Q: The target is thioredoxin from a teleost fish, and the binder is a nanobody.
Target sequence: MVLEIEDKAAFDNALKNAGDKLVVVDFTATWCGPCQTIGPYFKLLSEKPENKNVVFLKVDVDDAQDVAALCGISCMPTFHFYKNGKKVDEFSGSNQSKLEEKINSHK
Starting nanobody: DVQLVESGGGVVQPGGSLRLSCVASGYISSSYDSGWYRQAPGKEREKVAHINTYGDTSYADSAKGRFTISRDESKNTVYLQMNSLRPEDTAAYYCRAINKERYHYYWGQGTLVTVSS

Folding the sequences together gives this model.
């Protein structure tokens, strides 16, 4: 299940509530074609049993502008990986294999 | 690499007009969108006007009929003509550009608009 984040308070709470679970954040926008292409795959990964202990977040940079600014987002799609409230990895671009690989390596 | 600089803000009486400008200091792309946003104190930044790479425009309900976005590509400049200004239009106004080839986006630093008697 992908949780949509609407503001900084929700973002901070999601990171806090994750405990020691990996948190993966999809920074996206409706005007971004590659974002719309990888979005369904991000959701597919969130529904896999092997990822039940991974938290999947979606941040629309237009709807949650404070979160996008806080995280320094300037291009899409961008994926951030958090553990214990701290960013441990990131990448940009619509690369499904890289997304799954990084989830597996950090979970 | 690309910097956006807004200007044209100031203090104006209700019913007045202002024209905001946003100049890009570098090349954005051959295909880009531009827009104006505003943020009043204690509120979220909201879209005011948008112009896509083909010149199609759209506006927030609060701006329709009063504000006009336009672009002069020869000057790397986007304008917001604001007419019939109201106190609730008081905000910091920000321009944004979106590179539609590589999906990068850029914000300006903002220009203040104050509408008061």
């Amino acid at each position: 299940m992908v949780l949509e984040i609407e503001d900084k308070a929700a973002f901070d709470n999601a990171l806090k509530n994750a405990g020691d679970k990996l948190v993966v954040v999809d920074f996206t926008a409706t005007w971004c074609g590659p974002c719309q292409t990888i979005g369904p795959y991000f959701k597919l990964l969130s529904e896999k049993p092997e990822n039940k202990n991974v938290v999947f977040l979606k941040v629309d940079v237009d709807d949650a502008q404070d979160v996008a600014a806080l995280c320094g987002i300037s291009c899409m799609p961008t994926f951030h990986f958090y553990k214990n409230g701290k960013k441990v990895d990131e990448f940009s671009g619509s690369n499904q294999s890289k997304l799954e690989e990084k989830i597996n390596s950090h979970k | 690499d690309v910097q956006l600089v807004e200007s044209g803000g100031g203090v104006v009486q209700p019913g007045g007009s202002l024209r905001l400008s946003c100049v890009a200091s570098g090349y954005i792309s051959s295909s880009y969108d531009s827009g104006w946003y505003r943020q009043a104190p204690g509120k979220e930044r909201e879209k005011v006007a948008h112009i896509n790479t083909y010149g199609d425009t759209s506006y927030a309900d609060s701006a329709k009929g009063r504000f006009t976005i336009s672009r002069d590509e020869s000057k790397n400049t986007v304008y917001l003509q604001m007419n019939s200004l109201r106190p609730e239009d008081t905000a910091a106004y920000y321009c944004r550009a979106i590179n539609k080839e590589r999906y990068h986006y850029y914000w300006g630093q903002g220009t203040l608009v104050t509408v008061s008697s």
Structures and outcomes alike are computed, not measured: each verdict on binding comes from how a structure prediction model rates the variant's interface. Residues are numbered sequentially along each chain. The first variant has three changes: serine 31 to tyrosine in CDR1, and tyrosine 103 to asparagine and histidine 104 to leucine in CDR3. Do they improve binding, or are they a liability?

A: Together they are a predicted liability, so the starting design remains the parent sequence. In it, binder Tyr103 lies against target Trp31, Cys32 and Pro34 and pairs backbone to backbone with Met76, while His104 touches Cys75. Ser31 has no steady contact. The model cannot place the variant confidently, so its new contacts are unknown. Asparagine is smaller and more polar than tyrosine, which may weaken the packing at 103, but the three changes are not separated.

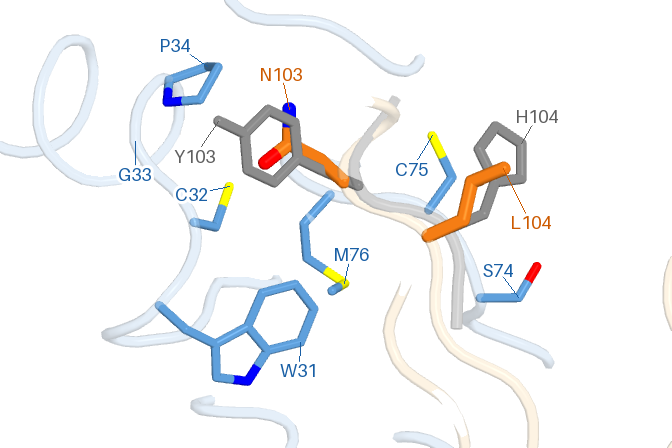
Tyrosine 103 to asparagine and histidine 104 to leucine, with the old side chains gray, the new ones orange, and target residues Trp31, Cys32, Gly33, Pro34, Ser74, Cys75 and Met76 blue. Dashes in these pictures mark polar contacts in a single prediction; only those that persist from model to model count as bonds in the text.

Q: Next is a single change in CDR1, aspartate 33 to glutamate. Does the variant show enhanced affinity over the parent sequence?

A: No, its predicted affinity is diminished, and the parent sequence stays. Asp33 has no steady contact with the target there, and the variant has no reliable modelled position. Glutamate keeps the negative charge but is longer. The contacts do not explain why that matters.

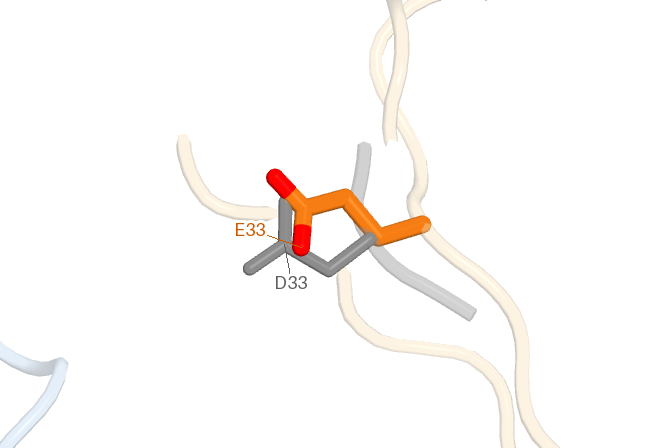
Aspartate 33 to glutamate, with no target residue close enough to be drawn.

Q: Now three changes in CDR3: isoleucine 98 to aspartate, lysine 100 to alanine and tyrosine 105 to arginine. Is this variant an improvement for binding the target?

A: No, it is a predicted step backward, and none of the three is kept. In the parent sequence, Ile98 rests on target Trp31, and Lys100 only grazes it. Tyr105 does much more: it packs against Trp31, Val61, Ile73, Ser74 and Met76, its side chain hydrogen-bonds to the backbone of Ile73, and its own backbone pairs with that of Ser74. No dependable arrangement emerges for the replacements. Putting charge at 98 and 105, where greasy and aromatic side chains had packed, is a plausible cause, though the variant cannot say which change matters most.

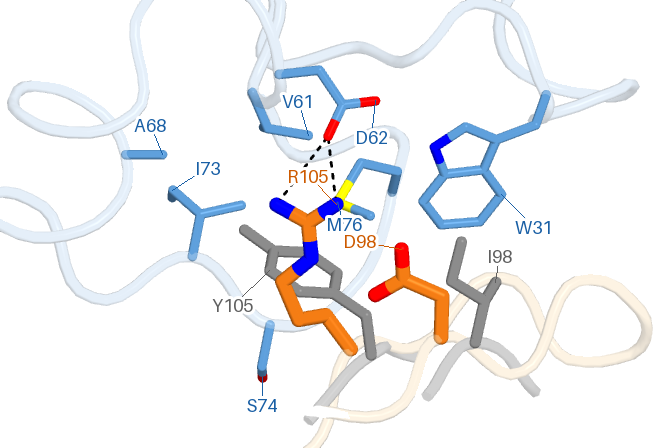
Isoleucine 98 to aspartate and tyrosine 105 to arginine, with target residues Trp31, Val61, Asp62, Ala68, Ile73, Ser74 and Met76.

Q: What about tyrosine 59 to lysine, alone in CDR2? Does it improve binding, or is it a liability?

A: Neither; it is predicted to be neutral, and it is not carried forward. Tyr59 has no steady contact with the target, and neither does Lys59. With no contact to gain or lose, a flat result is unsurprising.

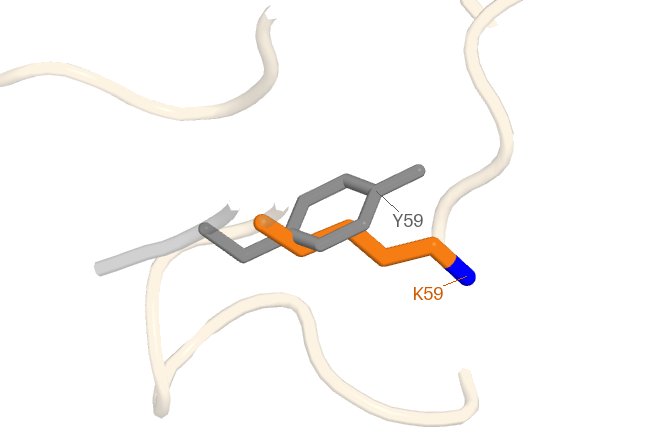
Tyrosine 59 to lysine, with no target residue close enough to be drawn.

Q: The next variant returns to CDR3 with arginine 96 to lysine, lysine 100 to asparagine and tyrosine 105 to glutamate. Does it show enhanced affinity?

A: No, the prediction is diminished affinity, so the parent sequence is unchanged. Arg96 forms a salt bridge with target Asp62, Lys100 is at the edge of Trp31, and Tyr105 has the broad packing and hydrogen bonds already described. The variant's own contacts cannot be read with confidence. Lysine keeps the positive charge at 96, so glutamate's charge in place of an aromatic ring at 105 is the likelier problem, but that remains an inference from a combined variant.

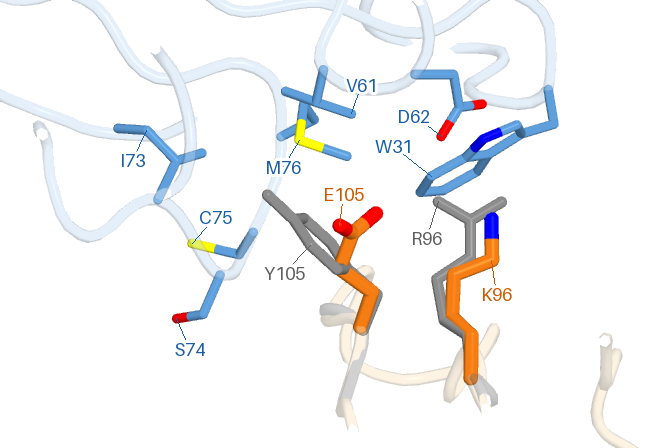
Arginine 96 to lysine and tyrosine 105 to glutamate, the variant laid onto the earlier design's pose, with target residues Trp31, Val61, Asp62, Ile73, Ser74, Cys75 and Met76.

Q: Isoleucine 98 now changes alone, to histidine. Is that an improvement over the parent sequence?

A: No, it is a step backward in the prediction, and isoleucine stays. Ile98 packs on target Trp31; where His98 would sit is uncertain. Histidine is aromatic but more polar than isoleucine, which may suit this greasy contact less well. Here the loss belongs to one change.

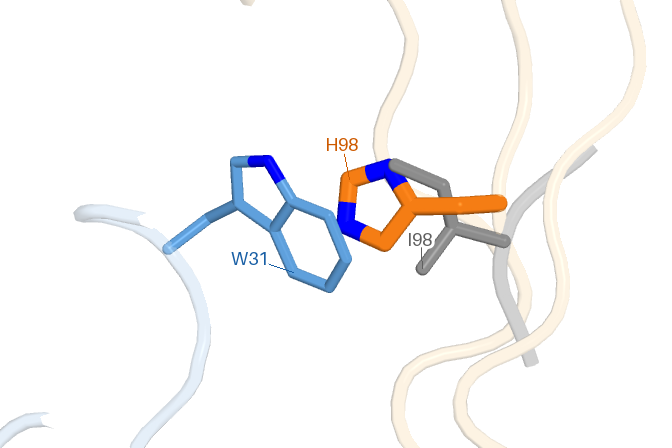
Isoleucine 98 to histidine, with target residue Trp31.

Q: Serine 31 to phenylalanine is the next single change, in CDR1. Does it improve binding, or is it a liability?

A: It improves predicted binding by a large margin, and Phe31 joins the parent sequence. Yet neither Ser31 nor Phe31 steadily touches the target. Instead, the whole modelled pose shifts. Binder Tyr32 now packs on target Pro34, and Asp33 packs on Cys32 while its side chain hydrogen-bonds to the backbone of target Gly33. In exchange, Arg45 no longer packs on Gln65, Ile98 leaves Trp31, and Tyr103 leaves Cys32. The benefit therefore appears indirect; how Phe31 brings about the shift is not visible in the contacts.

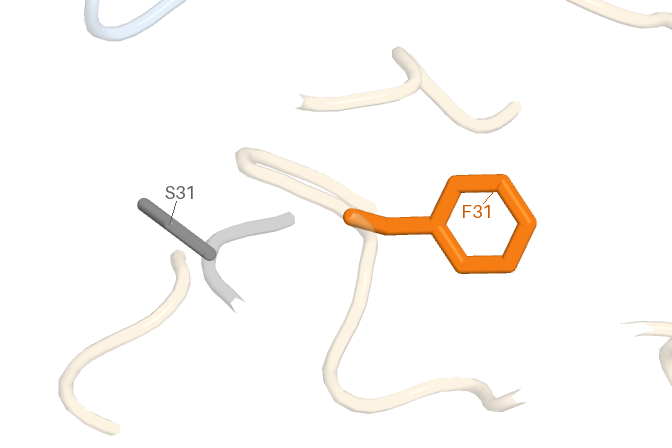
Serine 31 to phenylalanine, the old binder laid onto the new pose, with no target residue close enough to be drawn.

Q: From that new parent sequence, serine 58 in CDR2 becomes aspartate, while in CDR3 arginine 96 becomes phenylalanine and tyrosine 103 becomes aspartate. Does this variant show enhanced affinity?

A: No, affinity is predicted to be diminished, and all three changes are dropped. Ser58 had packed on target Trp31, and Arg96 had bridged to Asp62; their replacements make no steady contact. Tyr103 had packed on Pro34, Met76 and Gly93 and paired with the backbone of Met76. Asp103 instead touches Ser94 and pairs with its backbone, in a different overall pose. Phenylalanine has no charge with which to answer Asp62, a likely part of the loss, though not one this variant isolates.

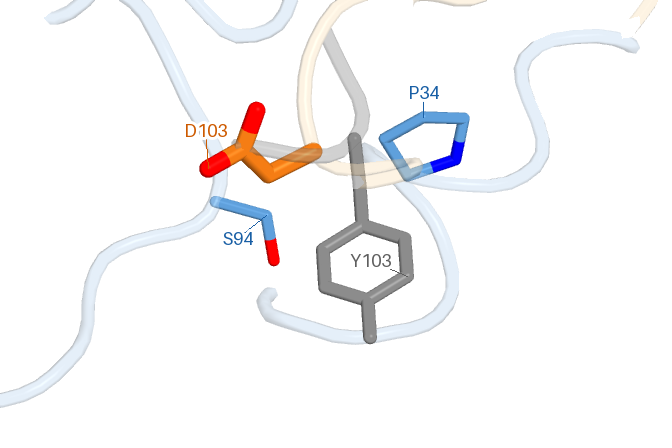
Tyrosine 103 to aspartate, the old binder laid onto the new pose, with target residues Pro34 and Ser94.

Q: Another trio: serine 58 to threonine in CDR2, with arginine 102 to asparagine and tyrosine 105 to alanine in CDR3. Is it an improvement over the parent sequence?

A: Yes, a predicted improvement, and all three changes carry forward. Thr58 keeps the packing on target Trp31, and residue 102 only brushes Cys75 before and after. Tyr105 had packed on Ile73, Ser74, Cys75 and Met76, with a side-chain hydrogen bond to the backbone of Ile73. Ala105 gives those up but keeps the backbone pairing with Ser74, and neighbouring His104 gains packing on Ser74. Alanine's small size may give His104 room, but the contacts do not settle why the trio does better, or which change deserves credit.

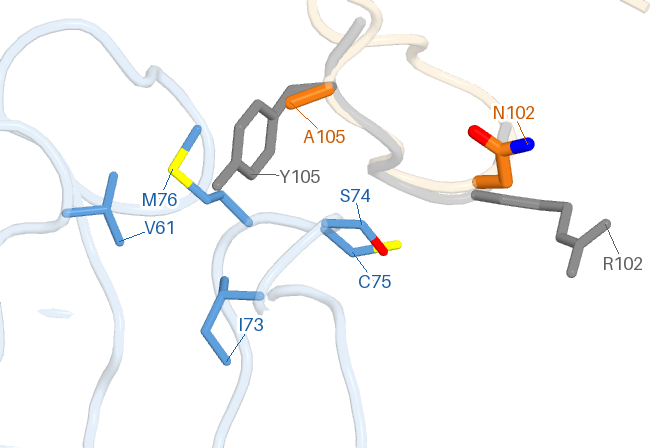
Arginine 102 to asparagine and tyrosine 105 to alanine, with target residues Val61, Ile73, Ser74, Cys75 and Met76.

Q: Three tyrosines change next: 32 in CDR1 and 59 in CDR2 to arginine, and 103 in CDR3 to leucine. Do these improve binding, or are they a liability?

A: They are a large predicted liability, and the parent sequence keeps its tyrosines. Tyr32 packs on target Pro34, Tyr59 lightly touches Trp31, and Tyr103 covers Pro34, Met76 and Gly93 while pairing with the backbone of Met76. The model settles on no trustworthy pose for the variant. Leucine is greasy but not aromatic, and arginine brings charge, so lost aromatic packing is a reasonable suspicion for the group.

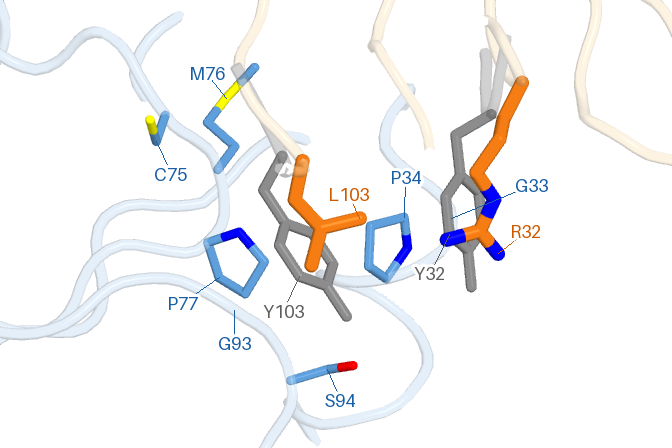
Tyrosine 32 to arginine and tyrosine 103 to leucine, the variant laid onto the earlier design's pose, with target residues Gly33, Pro34, Cys75, Met76, Pro77, Gly93 and Ser94.

Q: Staying in CDR3, isoleucine 98 becomes valine, asparagine 102 becomes phenylalanine and tyrosine 103 becomes glycine. Does the variant show enhanced affinity?

A: No, it is predicted to be greatly diminished, and nothing is adopted. Ile98 now packs on target Cys32 and Met76, Asn102 has only a faint contact with Cys75, and Tyr103 has the role just described. The variant's contacts remain unresolved. Glycine has no side chain to replace the tyrosine's packing, which may contribute, but the valine and phenylalanine changes cannot be judged separately.

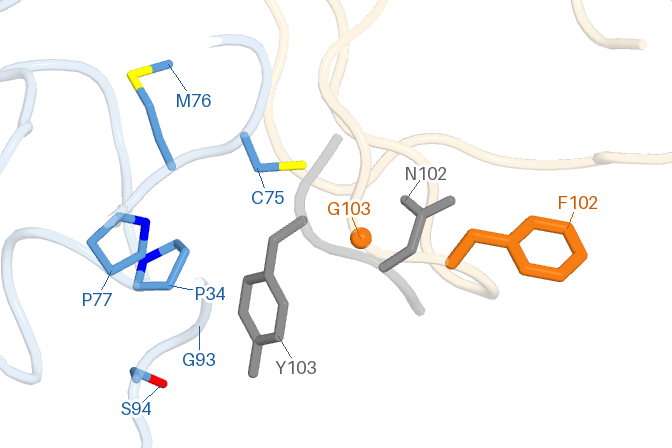
Asparagine 102 to phenylalanine and tyrosine 103 to glycine, the variant laid onto the earlier design's pose, with target residues Pro34, Cys75, Met76, Pro77, Gly93 and Ser94.

Q: Now aspartate 33 to isoleucine in CDR1, with tyrosine 103 to alanine and alanine 105 to lysine in CDR3. Is this an improvement?

A: No, it is a large step backward by prediction, so the parent sequence stands. Asp33 packs on target Cys32 and its side chain hydrogen-bonds to the backbone of Gly33; Tyr103 supplies packing, and Ala105 pairs with the backbone of Ser74. The modelled placement of the new residues is not reliable. Isoleucine's side chain cannot form the hydrogen bond that aspartate makes, one possible cause among three changes.

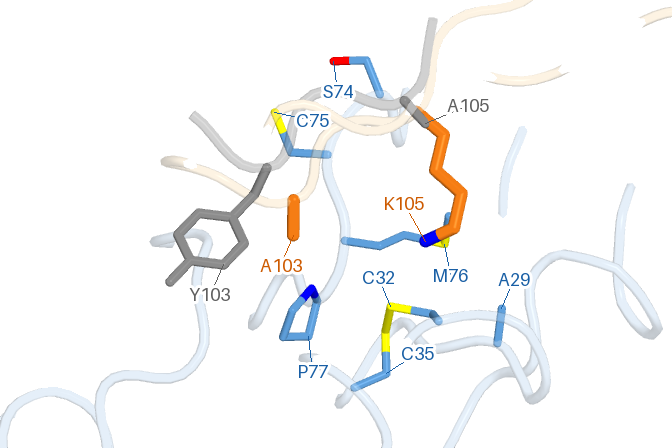
Tyrosine 103 to alanine and alanine 105 to lysine, the variant laid onto the earlier design's pose, with target residues Ala29, Cys32, Cys35, Ser74, Cys75, Met76 and Pro77.

Q: The next variant spans all three loops: phenylalanine 31 to tyrosine, asparagine 52 to aspartate and histidine 104 to serine. Does it improve binding, or is it a liability?

A: It is a large predicted liability, and none of it is retained. Phe31 and Asn52 have no steady target contact, while His104 packs on target Ser74 and Cys75. What replaces that packing is unclear from the model. Serine is much smaller than histidine, so it may fill the space poorly, but the changes at 31 and 52 could also contribute.

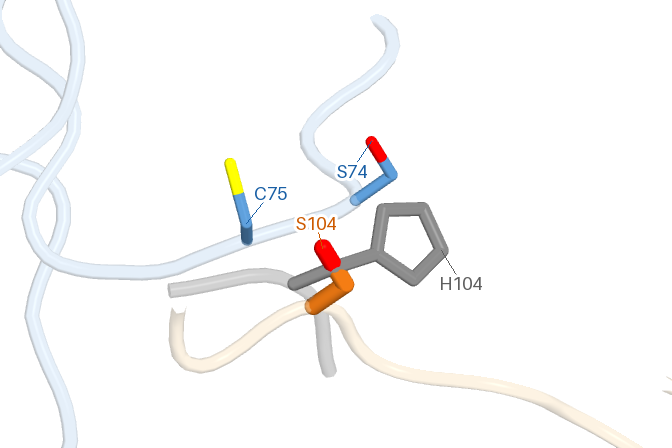
Histidine 104 to serine, with target residues Ser74 and Cys75.

Q: Alanine 105 to proline comes alone, in CDR3. Does this variant show enhanced affinity?

A: No, predicted affinity is far lower, and alanine remains. Ala105 contributes a backbone-to-backbone hydrogen bond with target Ser74; for Pro105 no contact can be assigned confidently. Proline is rigid and lacks the backbone N–H of other residues, so it may disturb that pairing. This loss belongs to the single change.

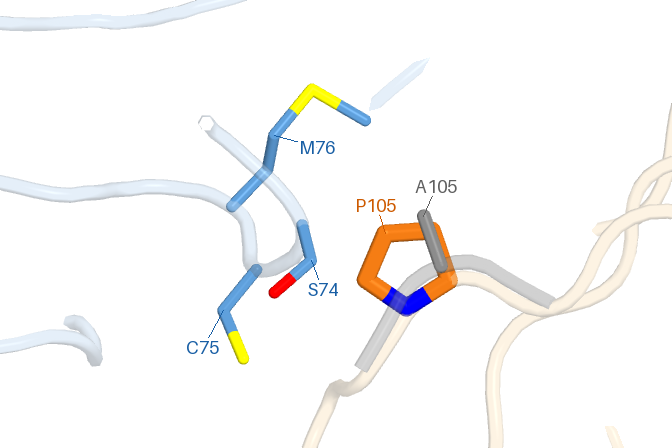
Alanine 105 to proline, the variant laid onto the earlier design's pose, with target residues Ser74, Cys75 and Met76.

Q: Tyrosine 32 in CDR1 now becomes methionine, while histidine 104 and alanine 105 in CDR3 both become tyrosine. Is the variant an improvement?

A: No, the prediction is a large step backward, and the parent sequence is kept. Tyr32 packs on target Pro34, His104 on Ser74 and Cys75, and Ala105 pairs with the backbone of Ser74. The variant lacks a dependable pose to compare. Two bulky neighbours at 104 and 105 may crowd the site, but restoring Tyr105 is not tested alone here.

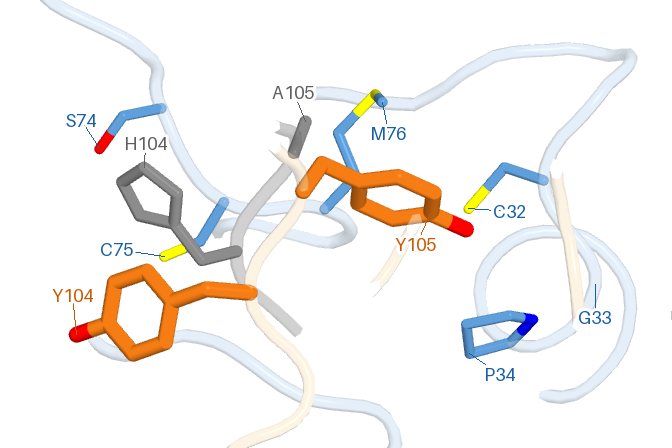
Histidine 104 to tyrosine and alanine 105 to tyrosine, the variant laid onto the earlier design's pose, with target residues Cys32, Gly33, Pro34, Ser74, Cys75 and Met76.

Q: Isoleucine 98 to methionine is a single change between two greasy side chains. Does it improve binding, or is it a liability?

A: It is a large liability in the prediction, so Ile98 stays. Ile98 packs on target Cys32 and Met76, and no firm position is found for Met98. Greasiness alone evidently does not satisfy the model here; methionine's longer, more flexible side chain may fit less well.

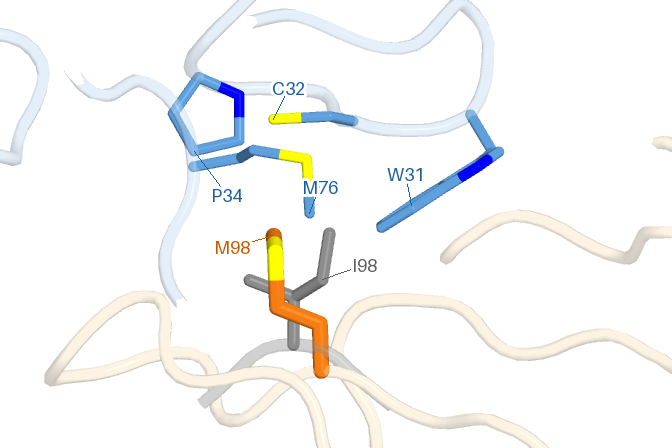
Isoleucine 98 to methionine, with target residues Trp31, Cys32, Pro34 and Met76.

Q: One more trio: tyrosine 32 to arginine in CDR1, with arginine 96 to serine and tyrosine 103 to methionine in CDR3. Does it show enhanced affinity?

A: No, predicted affinity is greatly diminished, and the parent sequence does not change. Tyr32 packs on target Pro34, Arg96 bridges to Asp62, and Tyr103 packs on Pro34, Met76 and Gly93 beside its backbone pairing with Met76. The model offers no clear replacement contacts. Serine carries no charge to hold Asp62, which may add to the loss of two aromatic rings.

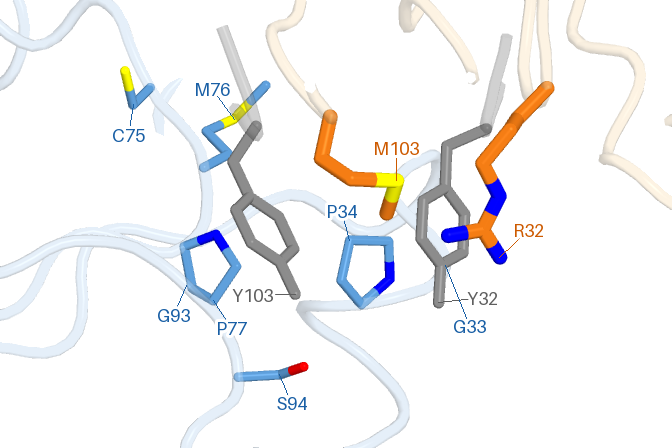
Tyrosine 32 to arginine and tyrosine 103 to methionine, the variant laid onto the earlier design's pose, with target residues Gly33, Pro34, Cys75, Met76, Pro77, Gly93 and Ser94.

Q: Which design is best overall, then?

A: The best is the parent sequence carrying serine 31 to phenylalanine, serine 58 to threonine, arginine 102 to asparagine and tyrosine 105 to alanine. It is predicted to bind far better than the starting design.
Final sequence: DVQLVESGGGVVQPGGSLRLSCVASGYISSFYDSGWYRQAPGKEREKVAHINTYGDTTYADSAKGRFTISRDESKNTVYLQMNSLRPEDTAAYYCRAINKENYHAYWGQGTLVTVSS

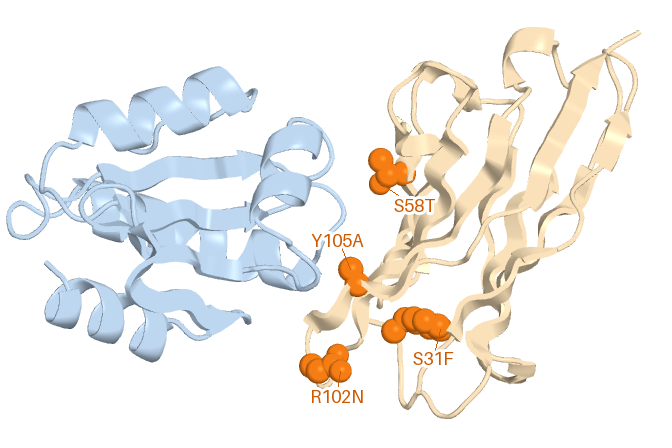
The whole final complex, with the target pale blue, the binder pale orange, and the side chains that differ from the start shown as orange spheres.

Q: What does this target want from a binder?

A: The predictions favor a mostly greasy and aromatic surface around target Trp31, Cys32, Pro34 and Met76, fixed by a few polar contacts. At 98, keep isoleucine: histidine and methionine each fail alone, and aspartate and valine fail in combinations. At 103, keep tyrosine; every variant that replaces it does worse, though always alongside other changes. Tyr32 also looks worth keeping against Pro34, with the same caution.

Polar contacts need matching partners. Arg96 suits the negative charge of target Asp62, although its replacements were never tested alone. Asp33 fits beside Cys32 and Gly33; even glutamate does worse in the starting design, and isoleucine is part of a later failure. His104 appears useful against Ser74 and Cys75, but its variants are all combined ones.

At 105, the final design favors small alanine with its backbone pairing to Ser74. Avoid proline there; arginine, glutamate and lysine also appear in losing combinations. Threonine at 58 keeps contact with Trp31, while aspartate loses it in a combined variant. Phenylalanine at 31 is favored despite touching nothing steadily, a reminder that a residue can matter through the pose it supports. Position 59 tolerates lysine in the starting design, so it seems a less critical place.